Designing an antibody against a Bacillaceae fibronectin type III domain

How can an antibody grip a patch of loops and strands that offers so few large hydrophobic side chains? This site, on a fibronectin type III domain-containing protein from Bacillaceae, mixes acidic groups with small residues, hydroxyls and exposed backbone. Any polar group the binder buries must be compensated for the water it loses.

Target sequence: TDLRNRGKQQVNSLTKKLLPDAPAGLTAGTPTATSVSLSWEAVTHESGISEYRIYQDGVQVGTSATSSYQVTGLTAETTYNFEVTTVSQGIESNKSVAVSVTTAAA

Starting antibody Fv, heavy and light variable domains: VH: EVQLVESGAEVKKPGSSVKVSCKASGGTSSDYMITWVRQAPGQGLEWVGGFHSLAGVTNYAQKFQGRVTITADESTSTAYMELTSLTSEDTAVYYCARRSLSSGESDEPWGQGTLVTVSS VL: DIQLTQSPSSLSASVGDRVTITCQASQDVRKYLNWYQQKPGKAPNLLIYDASNLQTGVPSRFRGSGSGTDFTFTISSLQPEDIATYYCQQRQAIPFTFGQGTRLEIK

Predicted starting complex, target first:
């Protein structure tokens, strides 16, 4: 019946309203052989945000309370893909557009 | 309220450099982004680059890469944009804008603009 | 780079008219599109951020809508002080490009 479809639509609408936006404007600074600084546009949400999560090649490597993060422990002359998410009220956003970074020579 | 005041108009010769300043006053925070935008006479707005204060990251439009440097002096609340190897195509008004990176902030003051004229 | 194309490039309208300006992005910018007003001889002024949010202090006759690649800016009842050039700007990805602008004149 339509009740199941109406319930799915209401849940999807509520989830979309609660889901924070993925960060925009993800940018990497000039990398070193072992590190790179990331920055992005701060995300707003009615319930506020609690943290950003940083992913390196799909694996979470850190969190940040602000719109930046320094990734460390990287290998020289290696290409990494970074993505960032926003968390609000325990709900994690989709991942941002990735930024590709190749570290410098040692 | 944050207000931005830019340095005065400049007349430059081709091949030289210009450094425009953008001083912020009133209630500034350490979490901000500075944006530089230029506008040639009778033309539209062109994004030059920006500076993200927390990460210390600068970013530039590709056409300016290698010729522009954006810096900030936190002790004087002043941002700078330096453009080198000037040509007549760089004649424009250069604006700075500042936006807080704190959540819930949408305010974006702009400077009054700095006319840079490049002529021989 | 994400190119933004505004339509029309210019228009004339009478006081009280409804004015509509569109902005089309070459790539998906989600909601991250701003609208600016620039009056002659002045710096740009932010009117609408993130597609549809009215900046504090901006009159309610200004409205923005859209998402993805197609965006609309509307003035519901044109006032004499609305003579300006209007620009869209995307903030989805560096460089944060602007549209070419729409010059609005009063008949």
């Amino acid at each position: 019946t339509d009740l199941r479809n109406r319930g799915k639509q209401q849940v999807n609408s509520l989830t979309k309203k609660l889901l924070p936006d993925a960060p925009a404007g993800l940018t990497a600074g000039t990398p070193t052989a072992t590190s790179v600084s990331l920055s992005w546009e701060a995300v707003t949400h009615e319930s506020g945000i609690s943290e950003y999560r940083i992913y390196q090649d799909g694996v979470q490597v850190g969190t940040s309370a602000t719109s930046s993060y320094q990734v460390t422990g990287l290998t020289a002359e290696t290409t990494y893909n970074f993505e960032v998410t926003t968390v609000s009220q325990g709900i994690e956003s989709n991942k941002s557009v990735a930024v590709s970074v190749t570290t410098a020579a040692a | 309220e944050v207000q931005l005041v830019e340095s005065g108009a400049e007349v430059k010769k081709p091949g030289s450099s210009v450094k425009v300043s953008c001083k912020a006053s009133g209630g500034t925070s350490s979490d901000y982004m500075i944006t530089w935008v230029r506008q040639a006479p009778g033309q539209g707005l062109e994004w030059v680059g920006g500076f993200h204060s927390l990460a210390g990251v600068t970013n530039y439009a590709q056409k300016f890469q290698g010729r522009v440097t954006i810096t900030a002096d936190e002790s004087t609340s002043t941002a700078y944009m330096e453009l080198t190897s000037l040509t007549s195509e760089d004649t424009a008004v250069y604006y700075c804008a500042r936006r807080s990176l704190s959540s819930g902030e949408s305010d974006e003051p702009w400077g009054q603009g700095t006319l840079v004229t490049v002529s021989s | 780079d994400i190119q933004l194309t505004q339509s029309p490039s210019s228009l004339s309208a009478s006081v009280g008219d409804r004015v509509t300006i569109t902005c089309q992005a070459s790539q998906d910018v989600r909601k991250y599109l701003n609208w600016y007003q620039q009056k002659p001889g002045k710096a740009p002024n932010l009117l609408i951020y993130d597609a549809s949010n009215l900046q504090t202090g901006v009159p309610s006759r200004f409205r923005g809508s859209g998402s993805g690649t197609d965006f609309t800016f509307t003035i519901s009842s044109l006032q004499p002080e609305d003579i300006a050039t209007y620009y869209c700007q995307q903030r989805q990805a560096i460089p944060f490009t602007f549209g070419q602008g729409t010059r609005l004149e009063i008949k």

All structures here are predictions, and the binding outcomes are computed from their interfaces rather than measured. Antibody residues are marked heavy or light and numbered sequentially along each chain. Each mutant is made from, and compared with, the working design, the best so far.

1. What does heavy V57T + heavy G104E do? It is expected to reduce affinity. Heavy V57, in CDR-H2, rests against target G29, S37 and S39, while heavy G104, in CDR-H3, grazes target T44. Threonine makes the first position more polar, and glutamate replaces a flexible glycine with a charge. The mutant cannot be placed reliably, leaving the cause open.

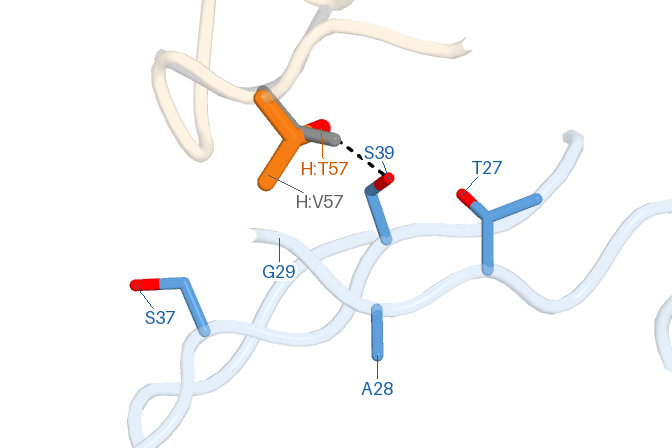
Heavy V57T near target T27, G29, S37 and S39, with the old side chain gray, the new one orange and target residues blue. Throughout, dashed lines are the polar contacts of just the one model drawn; only those that persist from model to model count as bonds in the text.

2. How does heavy A55Q + heavy V57Y fare? This mutant is a poorer predicted binder. Heavy A55 skims target S37, L38, S39 and S68, next to heavy V57. Both replacements are much larger and may crowd the strands, though the mutant's position is uncertain.

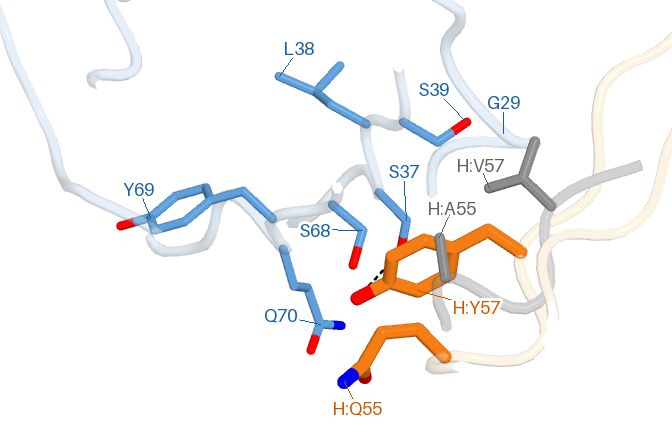
Heavy V57Y + heavy A55Q near target G29, S37, S39 and S68.

3. What follows from heavy A55P + heavy G104L? Weaker binding is predicted. Both original residues touch the target only lightly, but proline restricts the backbone and leucine removes glycine's freedom. Either could distort its loop; no dependable complex emerges to check this.

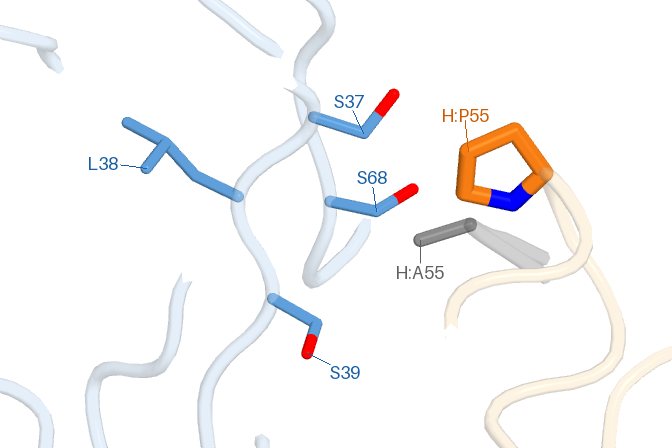
Heavy A55P beside target S37, L38, S39 and S68.

4. What about heavy R99L + light Y32A? The pair is expected to reduce affinity. Heavy R99 forms a salt bridge with target E41, while light Y32 hydrogen-bonds to target D21 and covers target A24. The replacements can make neither polar interaction, a plausible cost, although the new arrangement is unresolved.

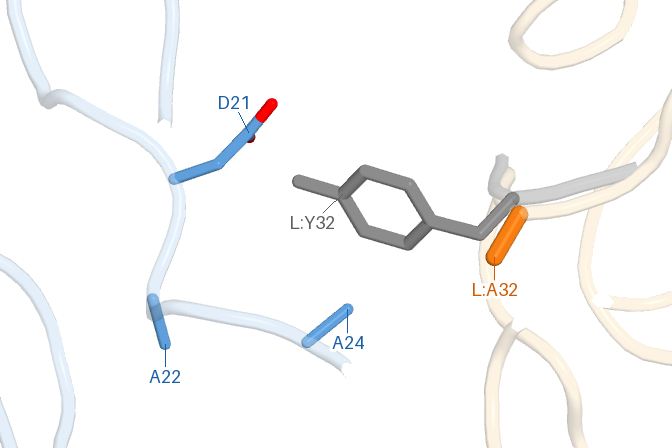
Light Y32A, laid onto the earlier design's pose, near target D21, A22 and A24.

5. How does heavy N59Y + light R30I compare? It is predicted to bind more weakly. Heavy N59 lies against target T27, and light R30, in CDR-L1, hydrogen-bonds to the backbone of target A22 and P23. Isoleucine's side chain cannot donate such bonds, and tyrosine adds bulk. With the docking uncertain, either could be responsible.

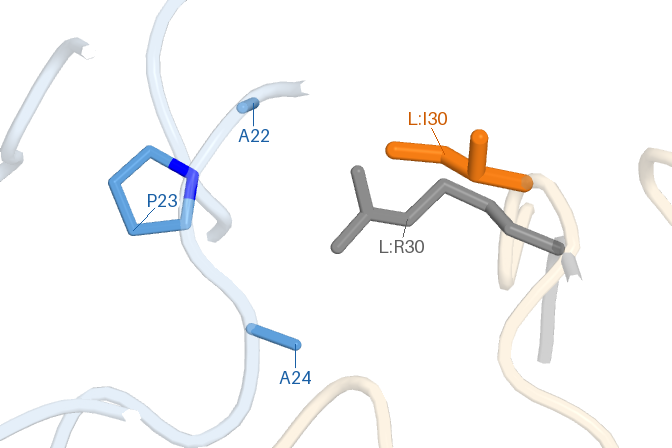
Light R30I beside target A22, P23 and A24.

6. What comes of heavy L101V + light I94L? This is a better predicted binder and becomes the working design. Heavy V101 brushes target A42 and S67, as leucine did. In CDR-L3, light L94 settles against target T27, which isoleucine only grazed, and heavy N59 gains a hydrogen bond to that threonine. A closer fit there may explain the gain.

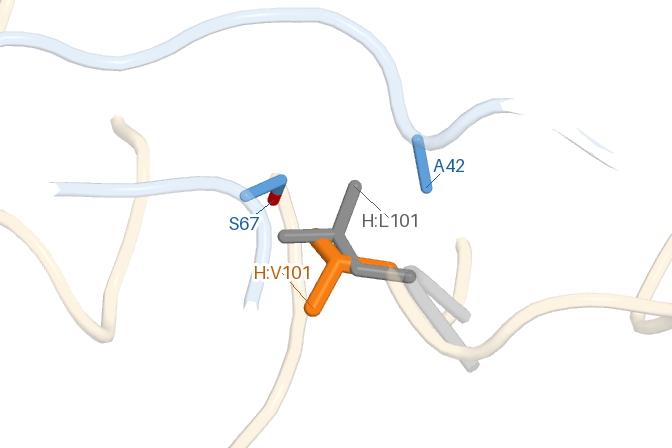
Heavy L101V near target A42 and S67.

7. Where does heavy A55M + heavy R99I lead? Predicted binding is much weaker. Methionine puts a long side chain beside the target strands, and isoleucine cannot keep the salt bridge to target E41. Crowding and lost charge pairing are both plausible, but there is no trustworthy pose to inspect.

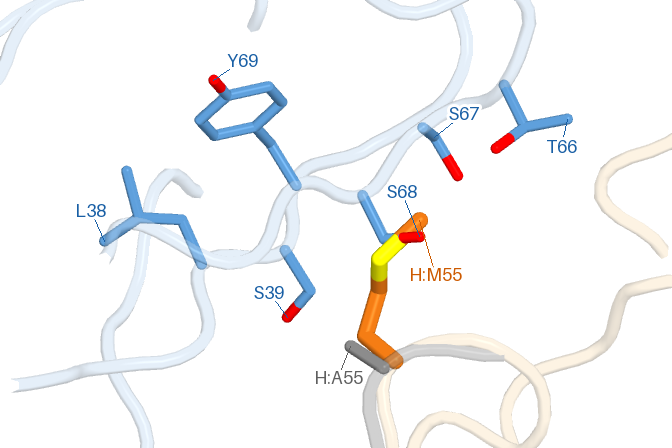
Heavy A55M, laid onto the earlier design's pose, near target L38, S39, S67 and S68.

8. What is the effect of heavy V101I + light R30D? It is expected to reduce affinity sharply. Isoleucine slightly enlarges a marginal contact. Aspartate removes the donor to the target A22 backbone and brings negative charge near target D21. Repulsion may contribute, though the mutant's placement remains unclear.

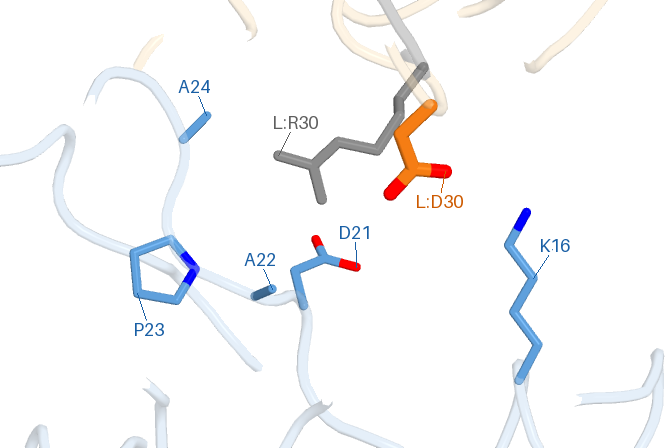
Light R30D near target K16, D21, A22 and P23.

9. How does light L94N + light F96R perform? It is predicted to bind more tightly, and both edits enter the working design. Light N94 hydrogen-bonds to target T27, while heavy N59 loses its bond there. Light R96 replaces phenylalanine's contact with target G25 and E41 by a salt bridge to E41. Heavy H52 and heavy V57 also gain contacts. Polar partners appear to suit this patch.

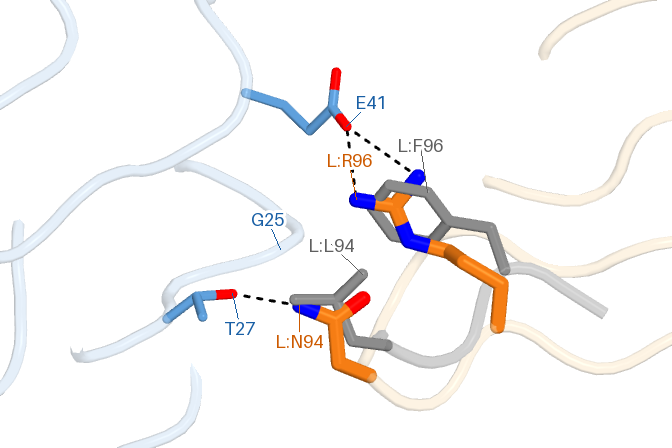
Light L94N + light F96R beside target G25, T27 and E41.

10. What happens with heavy V57T + light Y32R? The result is a far poorer predicted binder. Heavy V57 now spans target T27, G29, S37 and S39, and light Y32 bonds to target D21 while covering target A24. Arginine might pair with aspartate, but lacks the ring. No reliable pose shows whether this or the more polar threonine matters.

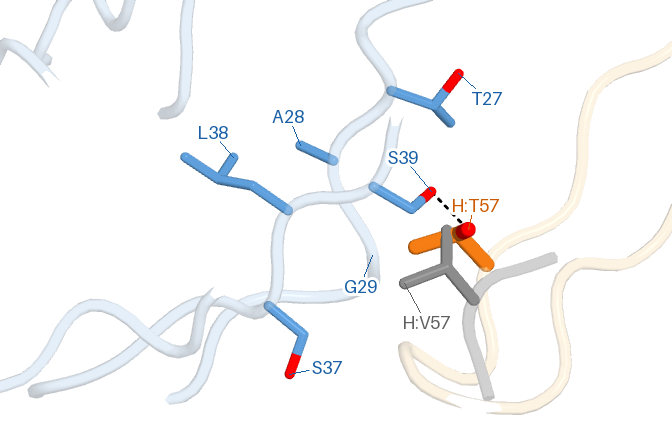
Heavy V57T beside target T27, G29, S37 and S39.

11. What does light N94I + light R96W bring? Much weaker binding is predicted. Isoleucine only skims target T27, without a hydrogen bond, and tryptophan leans on target E41 without balancing its charge. Heavy H52 and heavy V57 lose contacts too. Hydrophobic bulk seems a poor substitute for these polar pairings.

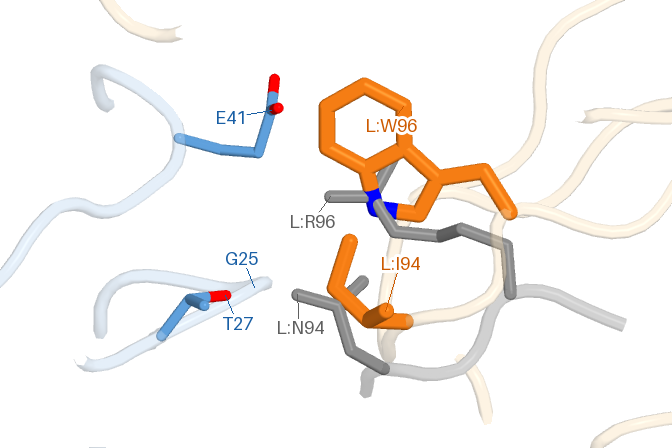
Light N94I + light R96W near target G25, T27 and E41.

12. How does heavy H52I + heavy R99K turn out? It is expected to reduce affinity greatly. Heavy H52 hydrogen-bonds to target S67 and the target W40 backbone; isoleucine keeps only a faint touch on target S39. Lysine, though positive, loses the salt bridge to target E41, perhaps because it is shorter than arginine. Light Y32 also shifts its bond from target D21 to the A22 backbone.

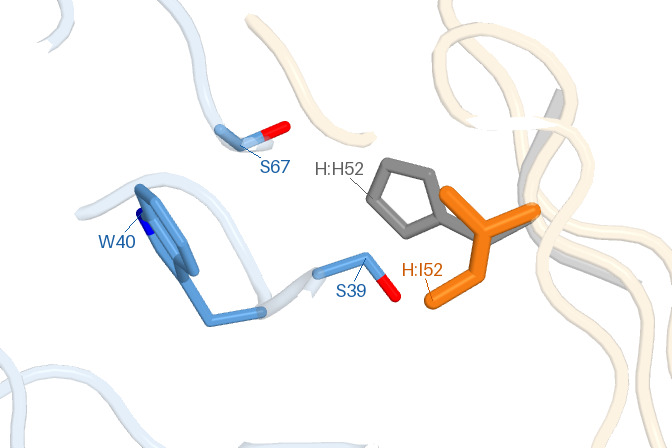
Heavy H52I beside target S39, W40 and S67.

13. What results from heavy V57I + light Y32F? Predicted affinity is about the same, and the working design stays. Isoleucine gives up target T27 but reaches target A28 and L38. Phenylalanine loses the hydrogen bond to target D21 yet lies against it and target A24. The hydroxyl may be dispensable, unless the two edits offset each other.

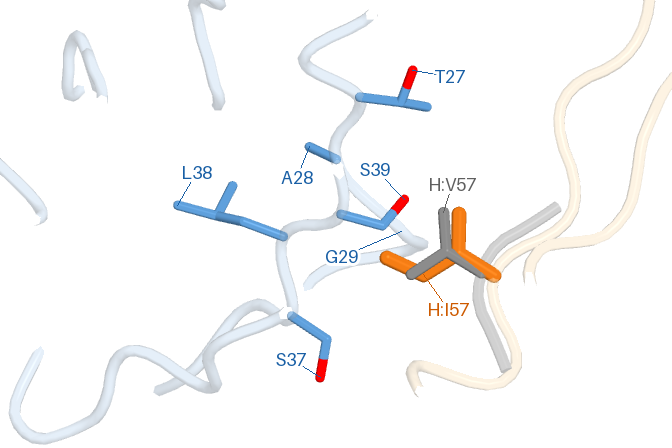
Heavy V57I near target A28, G29, S37, L38 and S39.

14. What about heavy M33V + light R96S? This mutant is predicted to bind more weakly. Methionine's light touch on target E41 and arginine's salt bridge both vanish, and neither shorter replacement keeps a lasting contact. Heavy H52 and heavy V57 also loosen. The missing charge pair is a likely contributor.

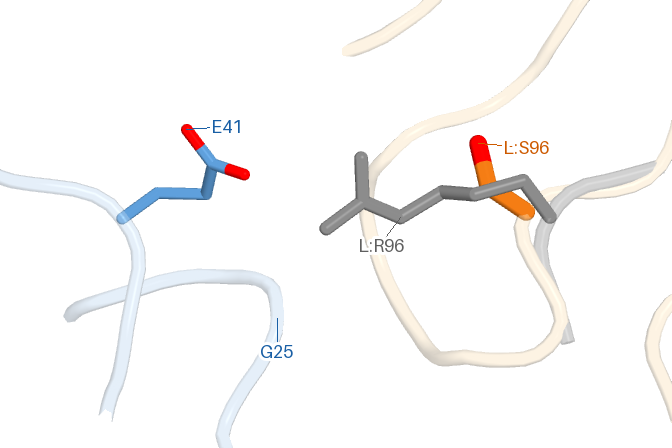
Light R96S near target G25 and E41.

15. How does heavy V57A + light R96I fare? It is a much poorer predicted binder. Alanine retains only a glancing contact with target S39, and isoleucine makes no consistent contact. Light R91 comes to lie against target E41, but apparently cannot make up for the lost packing and salt bridge.

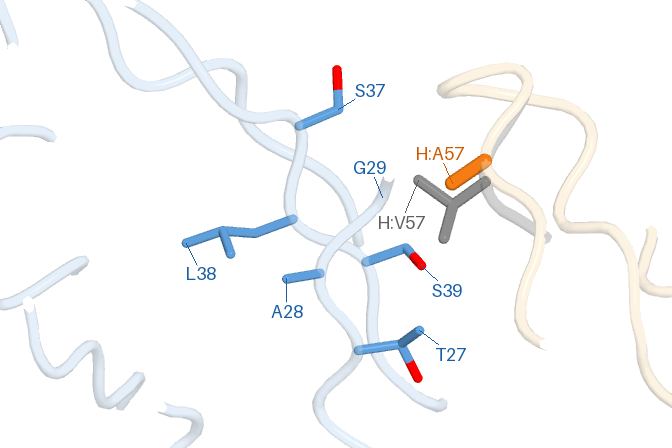
Heavy V57A near target T27, G29, S37 and S39.

16. What follows from heavy L54E + heavy A55S? The pair is expected to enhance affinity greatly and joins the working design. Leucine grazed target T66, S67 and S68, whereas glutamate makes no stable contact. Serine skims the same strands as alanine. Light N94 gains a bond to the target G25 backbone, but heavy H52 loses its hydrogen bonds. These contacts do not explain so large a gain.

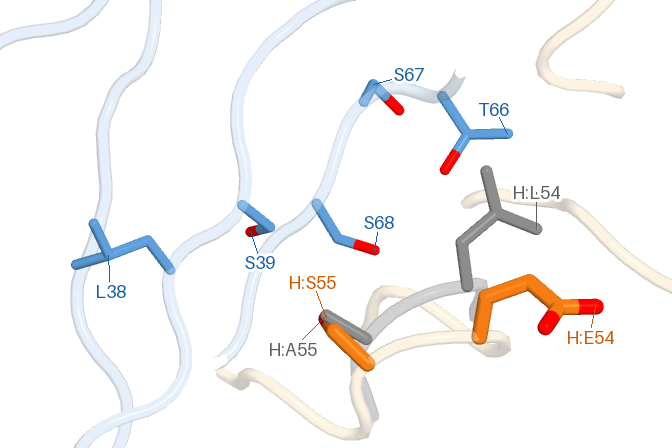
Heavy A55S + heavy L54E near target L38, S39, T66, S67 and S68.

17. What does heavy S55T + light N94S do? It is predicted to bind far more weakly. Threonine adds a methyl group yet brushes only target S39 and S68. Light S94 keeps the bond to target T27 but loses the one to the G25 backbone. Serine may be too short to bridge both, or threonine may fit poorly.

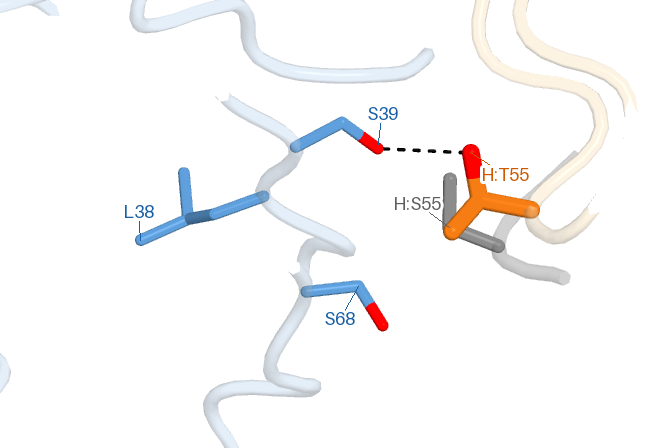
Heavy S55T beside target L38, S39 and S68.

18. How does light R30Y + light K31N compare? A large reduction in affinity is expected. Tyrosine loses arginine's hold on the target A22 backbone, and asparagine merely grazes target D21, where lysine formed a salt bridge. Light Y32 switches from D21 to A22, and light N94 releases target G25. Losing positive charge beside this acidic loop probably contributes.

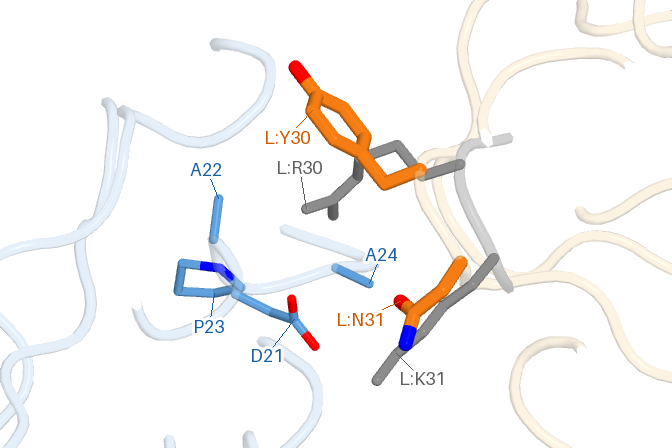
Light R30Y + light K31N near target D21, A22, P23 and A24.

The best design overall is mutant 16, a far better predicted binder than the start, with a confidently modelled interface. It carries heavy L54E + heavy A55S + heavy L101V + light I94N + light F96R.

Final sequence: VH: EVQLVESGAEVKKPGSSVKVSCKASGGTSSDYMITWVRQAPGQGLEWVGGFHSESGVTNYAQKFQGRVTITADESTSTAYMELTSLTSEDTAVYYCARRSVSSGESDEPWGQGTLVTVSS VL: DIQLTQSPSSLSASVGDRVTITCQASQDVRKYLNWYQQKPGKAPNLLIYDASNLQTGVPSRFRGSGSGTDFTFTISSLQPEDIATYYCQQRQANPRTFGQGTRLEIK

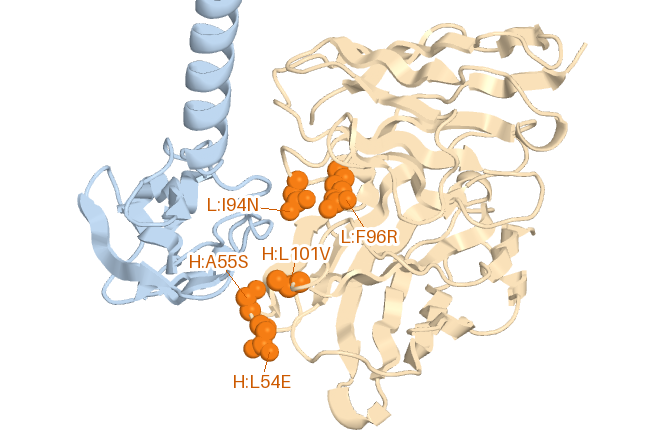
The whole final complex, with the target pale blue, the binder pale orange and side chains that differ from the start as orange spheres.

What does this target want? Since every edit came in a pair, preferences at single positions are inferences. The predictions favor long, positive side chains at its acids: heavy R99, light R91 and light R96 around target E41, and light K31 at target D21. They also favor hydrogen bonds to the loops, from light R30 to target A22, the light Q92 backbone to target G25, and light N94 to target G25 and T27.

Elsewhere they favor an aromatic ring at light 32, histidine at heavy 52, valine or isoleucine at heavy 57, and a small residue at heavy 55. Serine there, together with glutamate at heavy 54, gives the largest predicted gain. They disfavor bulk or proline at heavy 55, a polar or much smaller residue at heavy 57, and replacing the arginines at heavy 99, light 30 or light 96, even with lysine in the case of heavy 99.